Researcher: The target is putative septation protein SpoVG: MTITDVRIRVVKNTEGELKLKAYADVTFDDCFVVHGLKIIEGQNGLFIAMPSKKIGNGEFKDIVHPIQPEFRNHITEVILKKYEEEKNKD

The starting minibinder is: SMLRRAINGMRNFIRKYFRGRARRRLMRAYRRLVRAIRRGASKRRLMRLLRRLKRRAVRAAFKLSELAHHEAKYAAYNMRYGILSHLKNQ

The two are predicted to dock like this:
Amino acid sequence: MTITDVRIRVVKNTEGELKLKAYADVTFDDCFVVHGLKIIEGQNGLFIAMPSKKIGNGEFKDIVHPIQPEFRNHITEVILKKYEEEKNKD
Amino acid sequence: SMLRRAINGMRNFIRKYFRGRARRRLMRAYRRLVRAIRRGASKRRLMRLLRRLKRRAVRAAFKLSELAHHEAKYAAYNMRYGILSHLKNQ
């Protein structure tokens, strides 16, 4: 399964809503797209939150996610590389 | 190592987001899990302790913000993967 496109939408917010840095859309094998991954600056650095929905007990449950940790790391690396490239454009 | 980074990441998350009784409760669950890891507890016990820590951390973080909730989930995910990787290499 191969990442074939990554599109970043940088969040440029100067008002202190600060941990959400960007959204990402990722296309796999030129045939399947996942929208709305979040790039978040956490206490231990940047990380990626998968698309999720709020469920009835006040939690967010991932609706799309990698199964293998190696693939999760790969998705993270590809997205963050693209984010670094895009955040400096203006 | 993957497990060591996960252990440190969870500690950092708890200490930075919570104070007082909430922090003490989360740190107790955290220390119980870490101690069980060091003592070579069974996979079943480690997953049970992690599930308890995750549930408490996710619920407490949700009261703070959606982004804190995602960070709690990420910290718990790293613990799960770190523990499973550690057990596989024994």

The structures and effects on binding discussed here are computed predictions, plausible but not measured.

The first mutant is E71L. Binder E71 rests against target G42 and F47 and hydrogen-bonds to the Q43 backbone. How does leucine fare?

Modeller: It ranks far lower than the start, with no reliable placement on the target. Leucine's side chain cannot make that hydrogen bond, which may be an anchor.

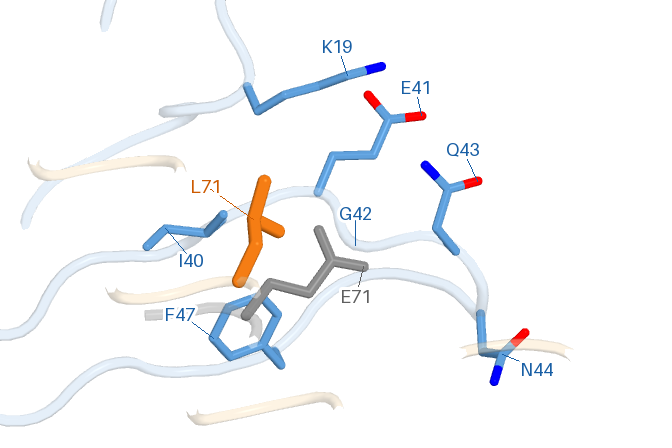
E71L near target G42, Q43 and F47, with the old side chain gray, the new one orange and target residues blue. Here and below, any dashes link polar atoms that lie close in one sampled model; the text counts only contacts that most of the models share.

Researcher: What about F62Q? The binder's phenylalanine lies against target K54, G58 and F60.

Modeller: It scores below the start, and its pose is uncertain. This patch probably prefers a hydrophobic partner to a polar amide.

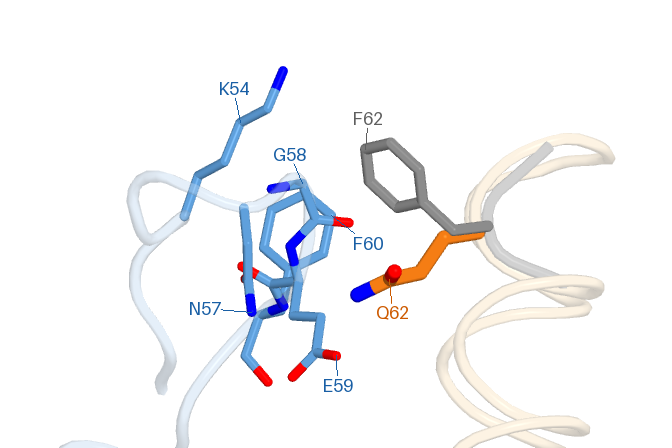
F62Q, laid onto the earlier design's pose, near target K54, G58 and F60.

Researcher: In H70M/Y74M, the histidine being replaced touches target I40, F47, A49 and F60, and the tyrosine touches F47.

Modeller: The pair is predicted to weaken binding greatly, and no dependable complex emerges. Flexible methionines may be poor stand-ins for rings, though their separate effects are unknown.

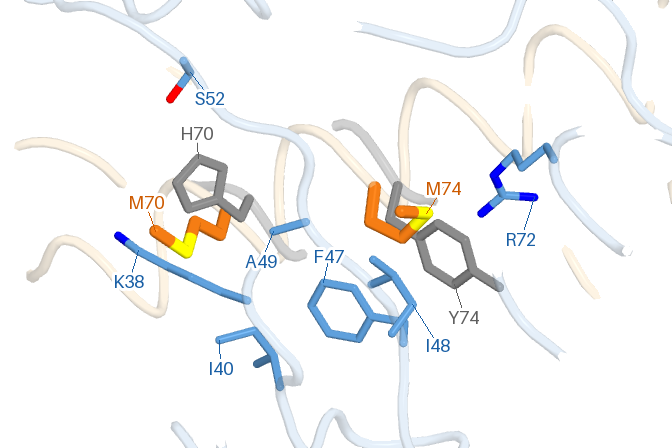
H70M/Y74M near target I40, F47 and A49.

Researcher: And H69F? Binder H69 contacts target E59 and F60, hydrogen-bonding to the F60 backbone.

Modeller: That ranks far below the start, without a clear pose. A larger, wholly nonpolar ring may fit badly beside the polar backbone of this strand.

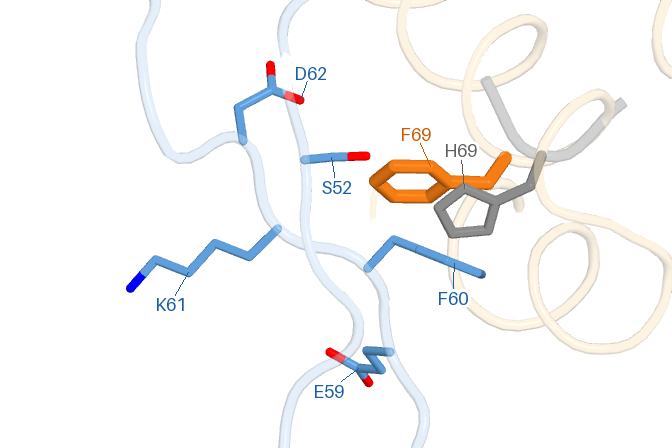
H69F near target E59, F60 and K61.

Researcher: E66G removes a binder side chain that forms a salt bridge with target K38 and leans on F60.

Modeller: Predicted binding weakens sharply, and the binder's position is unresolved. Glycine offers neither contact and may also loosen the binder's fourth helix.

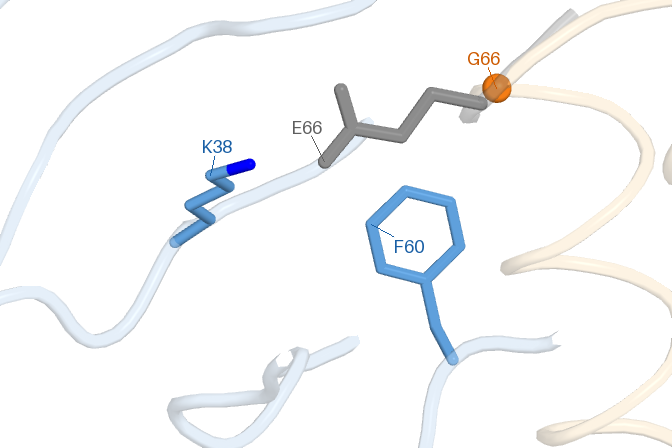
E66G near target K38 and F60.

Researcher: H69Y/Y81E replaces the binder histidine bonded to target F60, along with a tyrosine resting on target P69.

Modeller: It ranks lower than the start, with no trustworthy pose. Another large ring at 69 could be responsible, but this mutant cannot separate the substitutions.

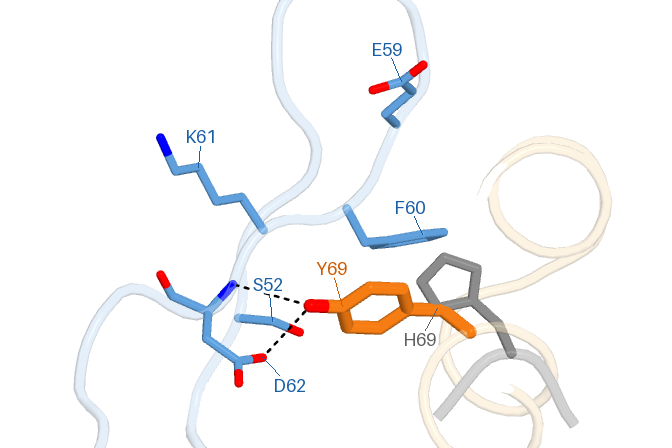
H69Y near target E59, F60 and K61.

Researcher: What does K16G do? This lysine, in the binder's first helix, lies against target Q43.

Modeller: It scores far above the start and becomes the best design so far. Glycine only grazes Q43. Removing a long side chain might let the helix settle better, but the contacts don't explain so large a gain.

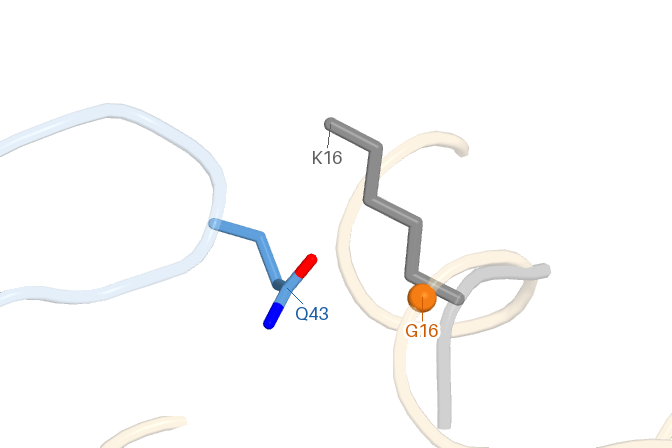
K16G near target Q43.

Researcher: With K16G carried forward, what about E66F/E71L? Binder E66 meets target K38 and F60, while E71 meets G42, Q43 and F47.

Modeller: It ranks far lower and cannot be placed with confidence. That fits the earlier losses at each position, suggesting that the glutamates' polar contacts matter.

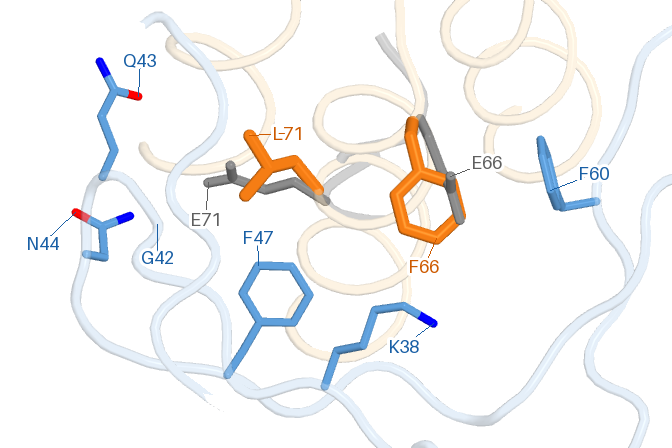
E66F/E71L near target K38, Q43, F47 and F60.

Researcher: Binder N12 hydrogen-bonds to target N44. How does N12L do?

Modeller: It scores below the best design so far. Leucine still touches N44, but packing apparently fails to make up for the hydrogen bond.

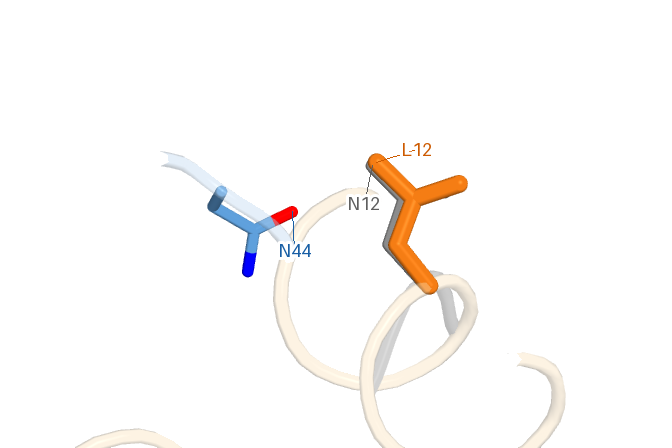
N12L near target N44.

Researcher: And N12Y, replacing the same partner of target N44?

Modeller: This is also predicted to weaken binding. Tyrosine lies against N44 without bonding to it, so the short amide probably has the more suitable reach.

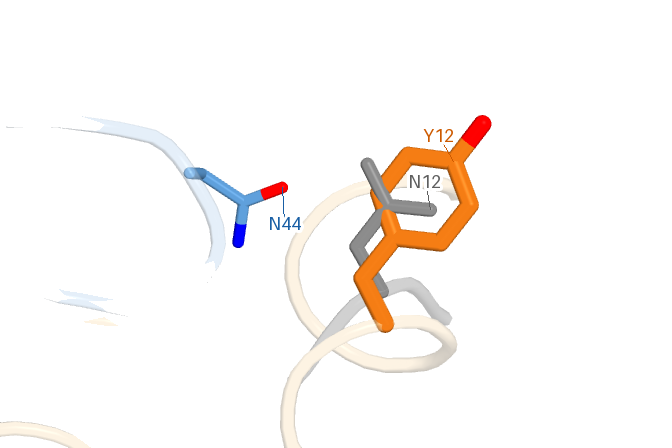
N12Y near target N44.

Researcher: A68I enlarges a residue in the binder's fourth helix that has no consistent target contact.

Modeller: The mutant ranks higher, so A68I joins K16G. Isoleucine reaches target K19, while binder E71 gains a salt bridge to that lysine and loses its packing against target Q43. The branched side chain may support the lysine's hydrocarbon stem, holding its charged tip near the glutamate.

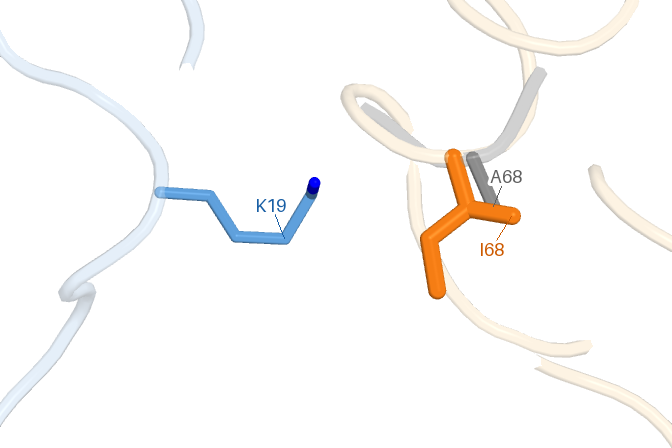
A68I near target K19.

Researcher: Next is L67M/K73L. Binder L67 nestles against target K19, L20 and I40. Binder K73 hydrogen-bonds to the target's F60 backbone and pairs with its D62.

Modeller: It scores far below the best design so far. Methionine keeps the old neighbours and adds target E17 and K38, but L73 merely rests on F60, and binder E71 loses its bridge to K19. The lost polar contacts probably outweigh the extra packing, though neither substitution is isolated.

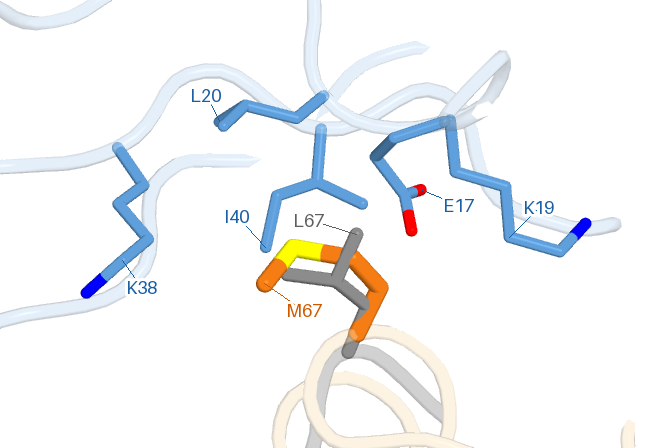
L67M near target E17, K19, L20, K38 and I40.

Researcher: What about Y17T? The binder's tyrosine hydrogen-bonds to target K19 and touches Q43.

Modeller: The ranking hardly moves, and the tyrosine stays. Threonine only brushes Q43, but the backbone of binder G16 gains a hydrogen bond to that residue, which may compensate.

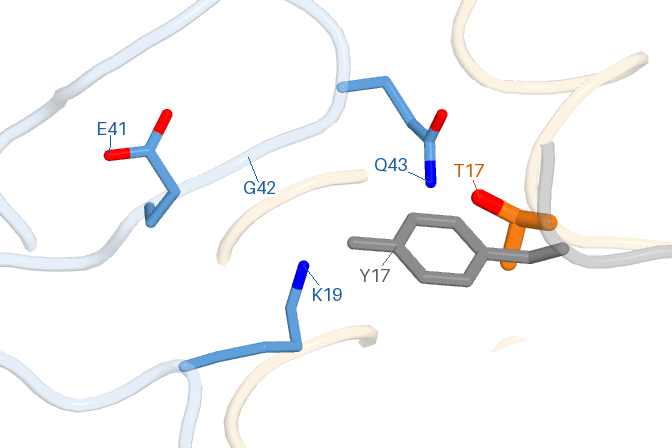
Y17T near target K19 and Q43.

Researcher: F62L/Y81E replaces two binder rings. F62 now contacts target K54, G58, E59 and F60, and Y81 contacts target P69.

Modeller: Together they are predicted to strengthen binding, and both are kept. Leucine retains G58, E59 and F60, and glutamate still meets P69. Unlike the earlier glutamine, leucine keeps position 62 hydrophobic, which may be why it is tolerated. The contacts don't explain the gain, and neither substitution can be credited alone.

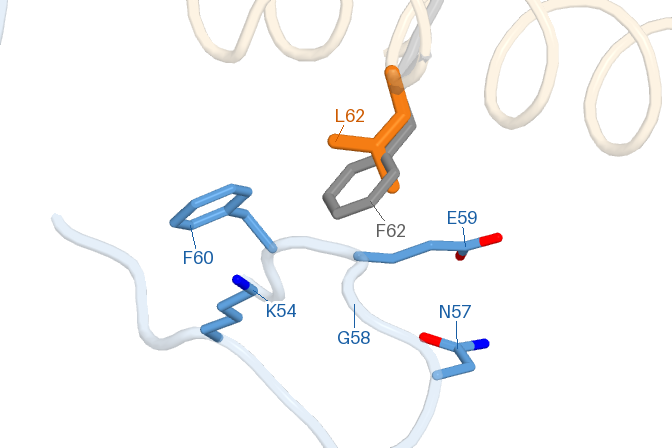
F62L near target G58, E59 and F60.

Researcher: H69S shortens the binder residue that lies on target E59 and F60 and bonds to the F60 backbone.

Modeller: It comes out about level and is not carried forward. Serine scarcely reaches F60, binder H70 picks up target F47, and binder L62 loses target G58. The hydrogen bond seems dispensable, so bulk more likely explains the earlier trouble at 69.

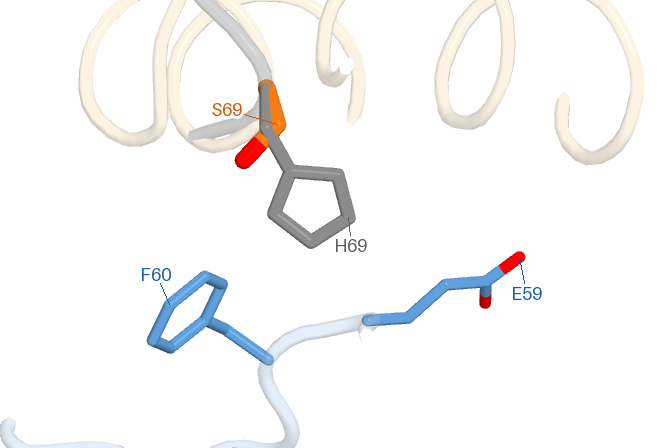
H69S near target E59 and F60.

Researcher: How about N12D/L67F? Binder N12 bonds to target N44, and L67 sits against target K19, L20 and I40.

Modeller: That ranks lower. Aspartate makes only glancing contact with target Q43 and N44, while phenylalanine keeps leucine's partners and adds target E17. Losing the N44 bond is a plausible cost, although the larger ring could contribute.

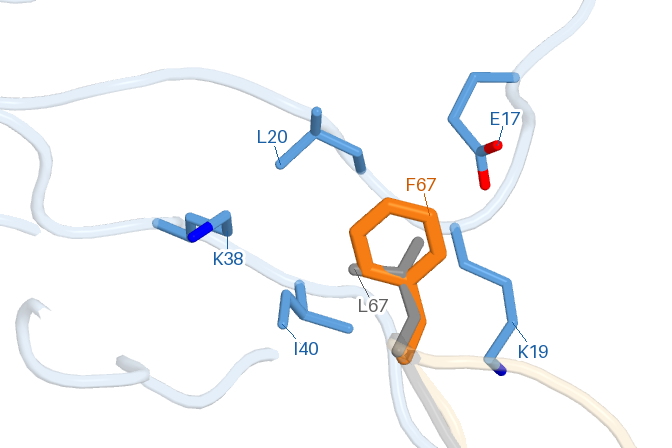
L67F near target E17, K19, L20 and I40.

Researcher: And E71D/E81P? Binder E71 now bridges to target K19 besides contacting G42, F47 and the Q43 backbone. Binder E81 touches target P69.

Modeller: Binding is predicted to weaken greatly, with no well-defined pose. Aspartate keeps the charge but may fall short of its partners, and proline may disrupt the helix. Either could account for the loss.

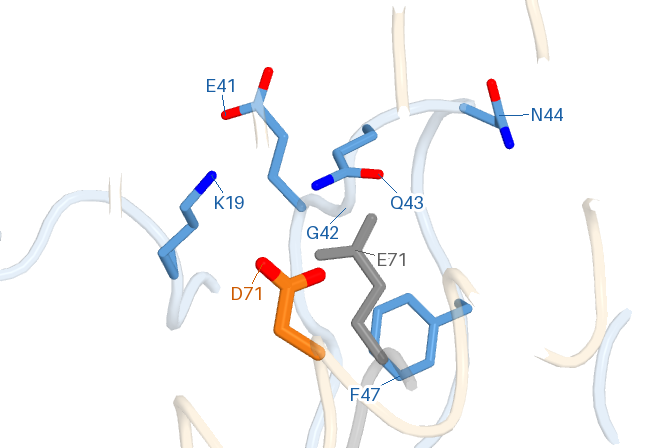
E71D near target K19, G42, Q43 and F47.

Researcher: N12L/L67S changes the binder asparagine bonded to target N44 and the leucine against target K19, L20 and I40.

Modeller: It scores below the best design so far. L12 hardly reaches target Q43 or N44. Serine hydrogen-bonds to target E17 and keeps K19 and I40, but loses L20, and binder E71 no longer bridges to K19. The new bond apparently cannot offset the combined losses.

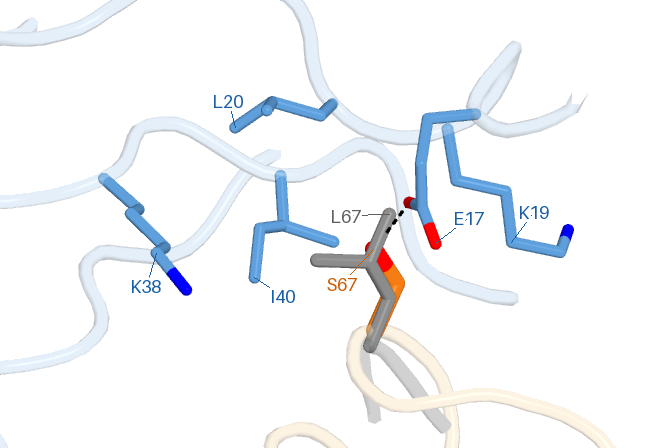
L67S near target E17, K19, L20 and I40.

Researcher: Which design is best overall?

Modeller: K16G/F62L/A68I/Y81E, which ranks far above the start and has a confidently predicted interface. Its sequence is: SMLRRAINGMRNFIRGYFRGRARRRLMRAYRRLVRAIRRGASKRRLMRLLRRLKRRAVRAALKLSELIHHEAKYAAYNMREGILSHLKNQ

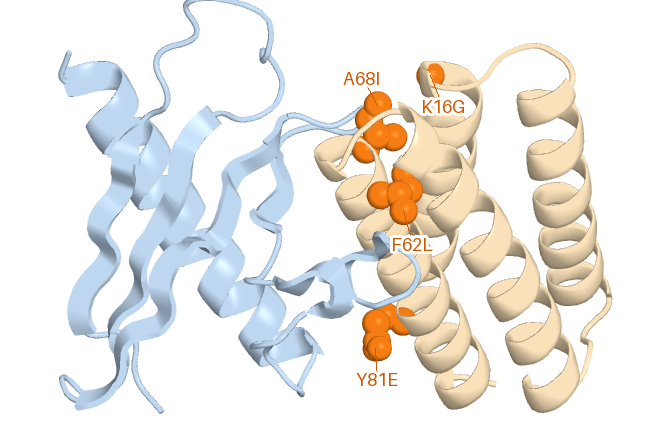
The whole final complex, with the target pale blue, the binder pale orange and side chains that differ from the start as orange spheres.

Researcher: What does this target want from a binder?

Modeller: The predictions favor an interface carried by the binder's fourth helix, with charges matched to the target's. That means glutamate at 66 for target K38, glutamate at 71 for target K19 and the Q43 backbone, and probably lysine at 73 for target D62 and the F60 backbone.

Around these, they favor hydrophobic packing: leucine at 62 beside target F60, leucine at 67 on target L20 and I40, and isoleucine at 68 against target K19. The binder's H70 and Y74 rings look worth keeping, though the evidence for them, as for L62, L67 and K73, comes from paired substitutions. In the first helix, the preference is for asparagine at 12, bonded to target N44, and glycine over lysine at 16.

Binder positions 17 and 69 tolerate smaller polar residues. The predictions argue against larger rings at 69, glutamine at 62, bulky residues at 12, and giving up the glutamates at 66 and 71.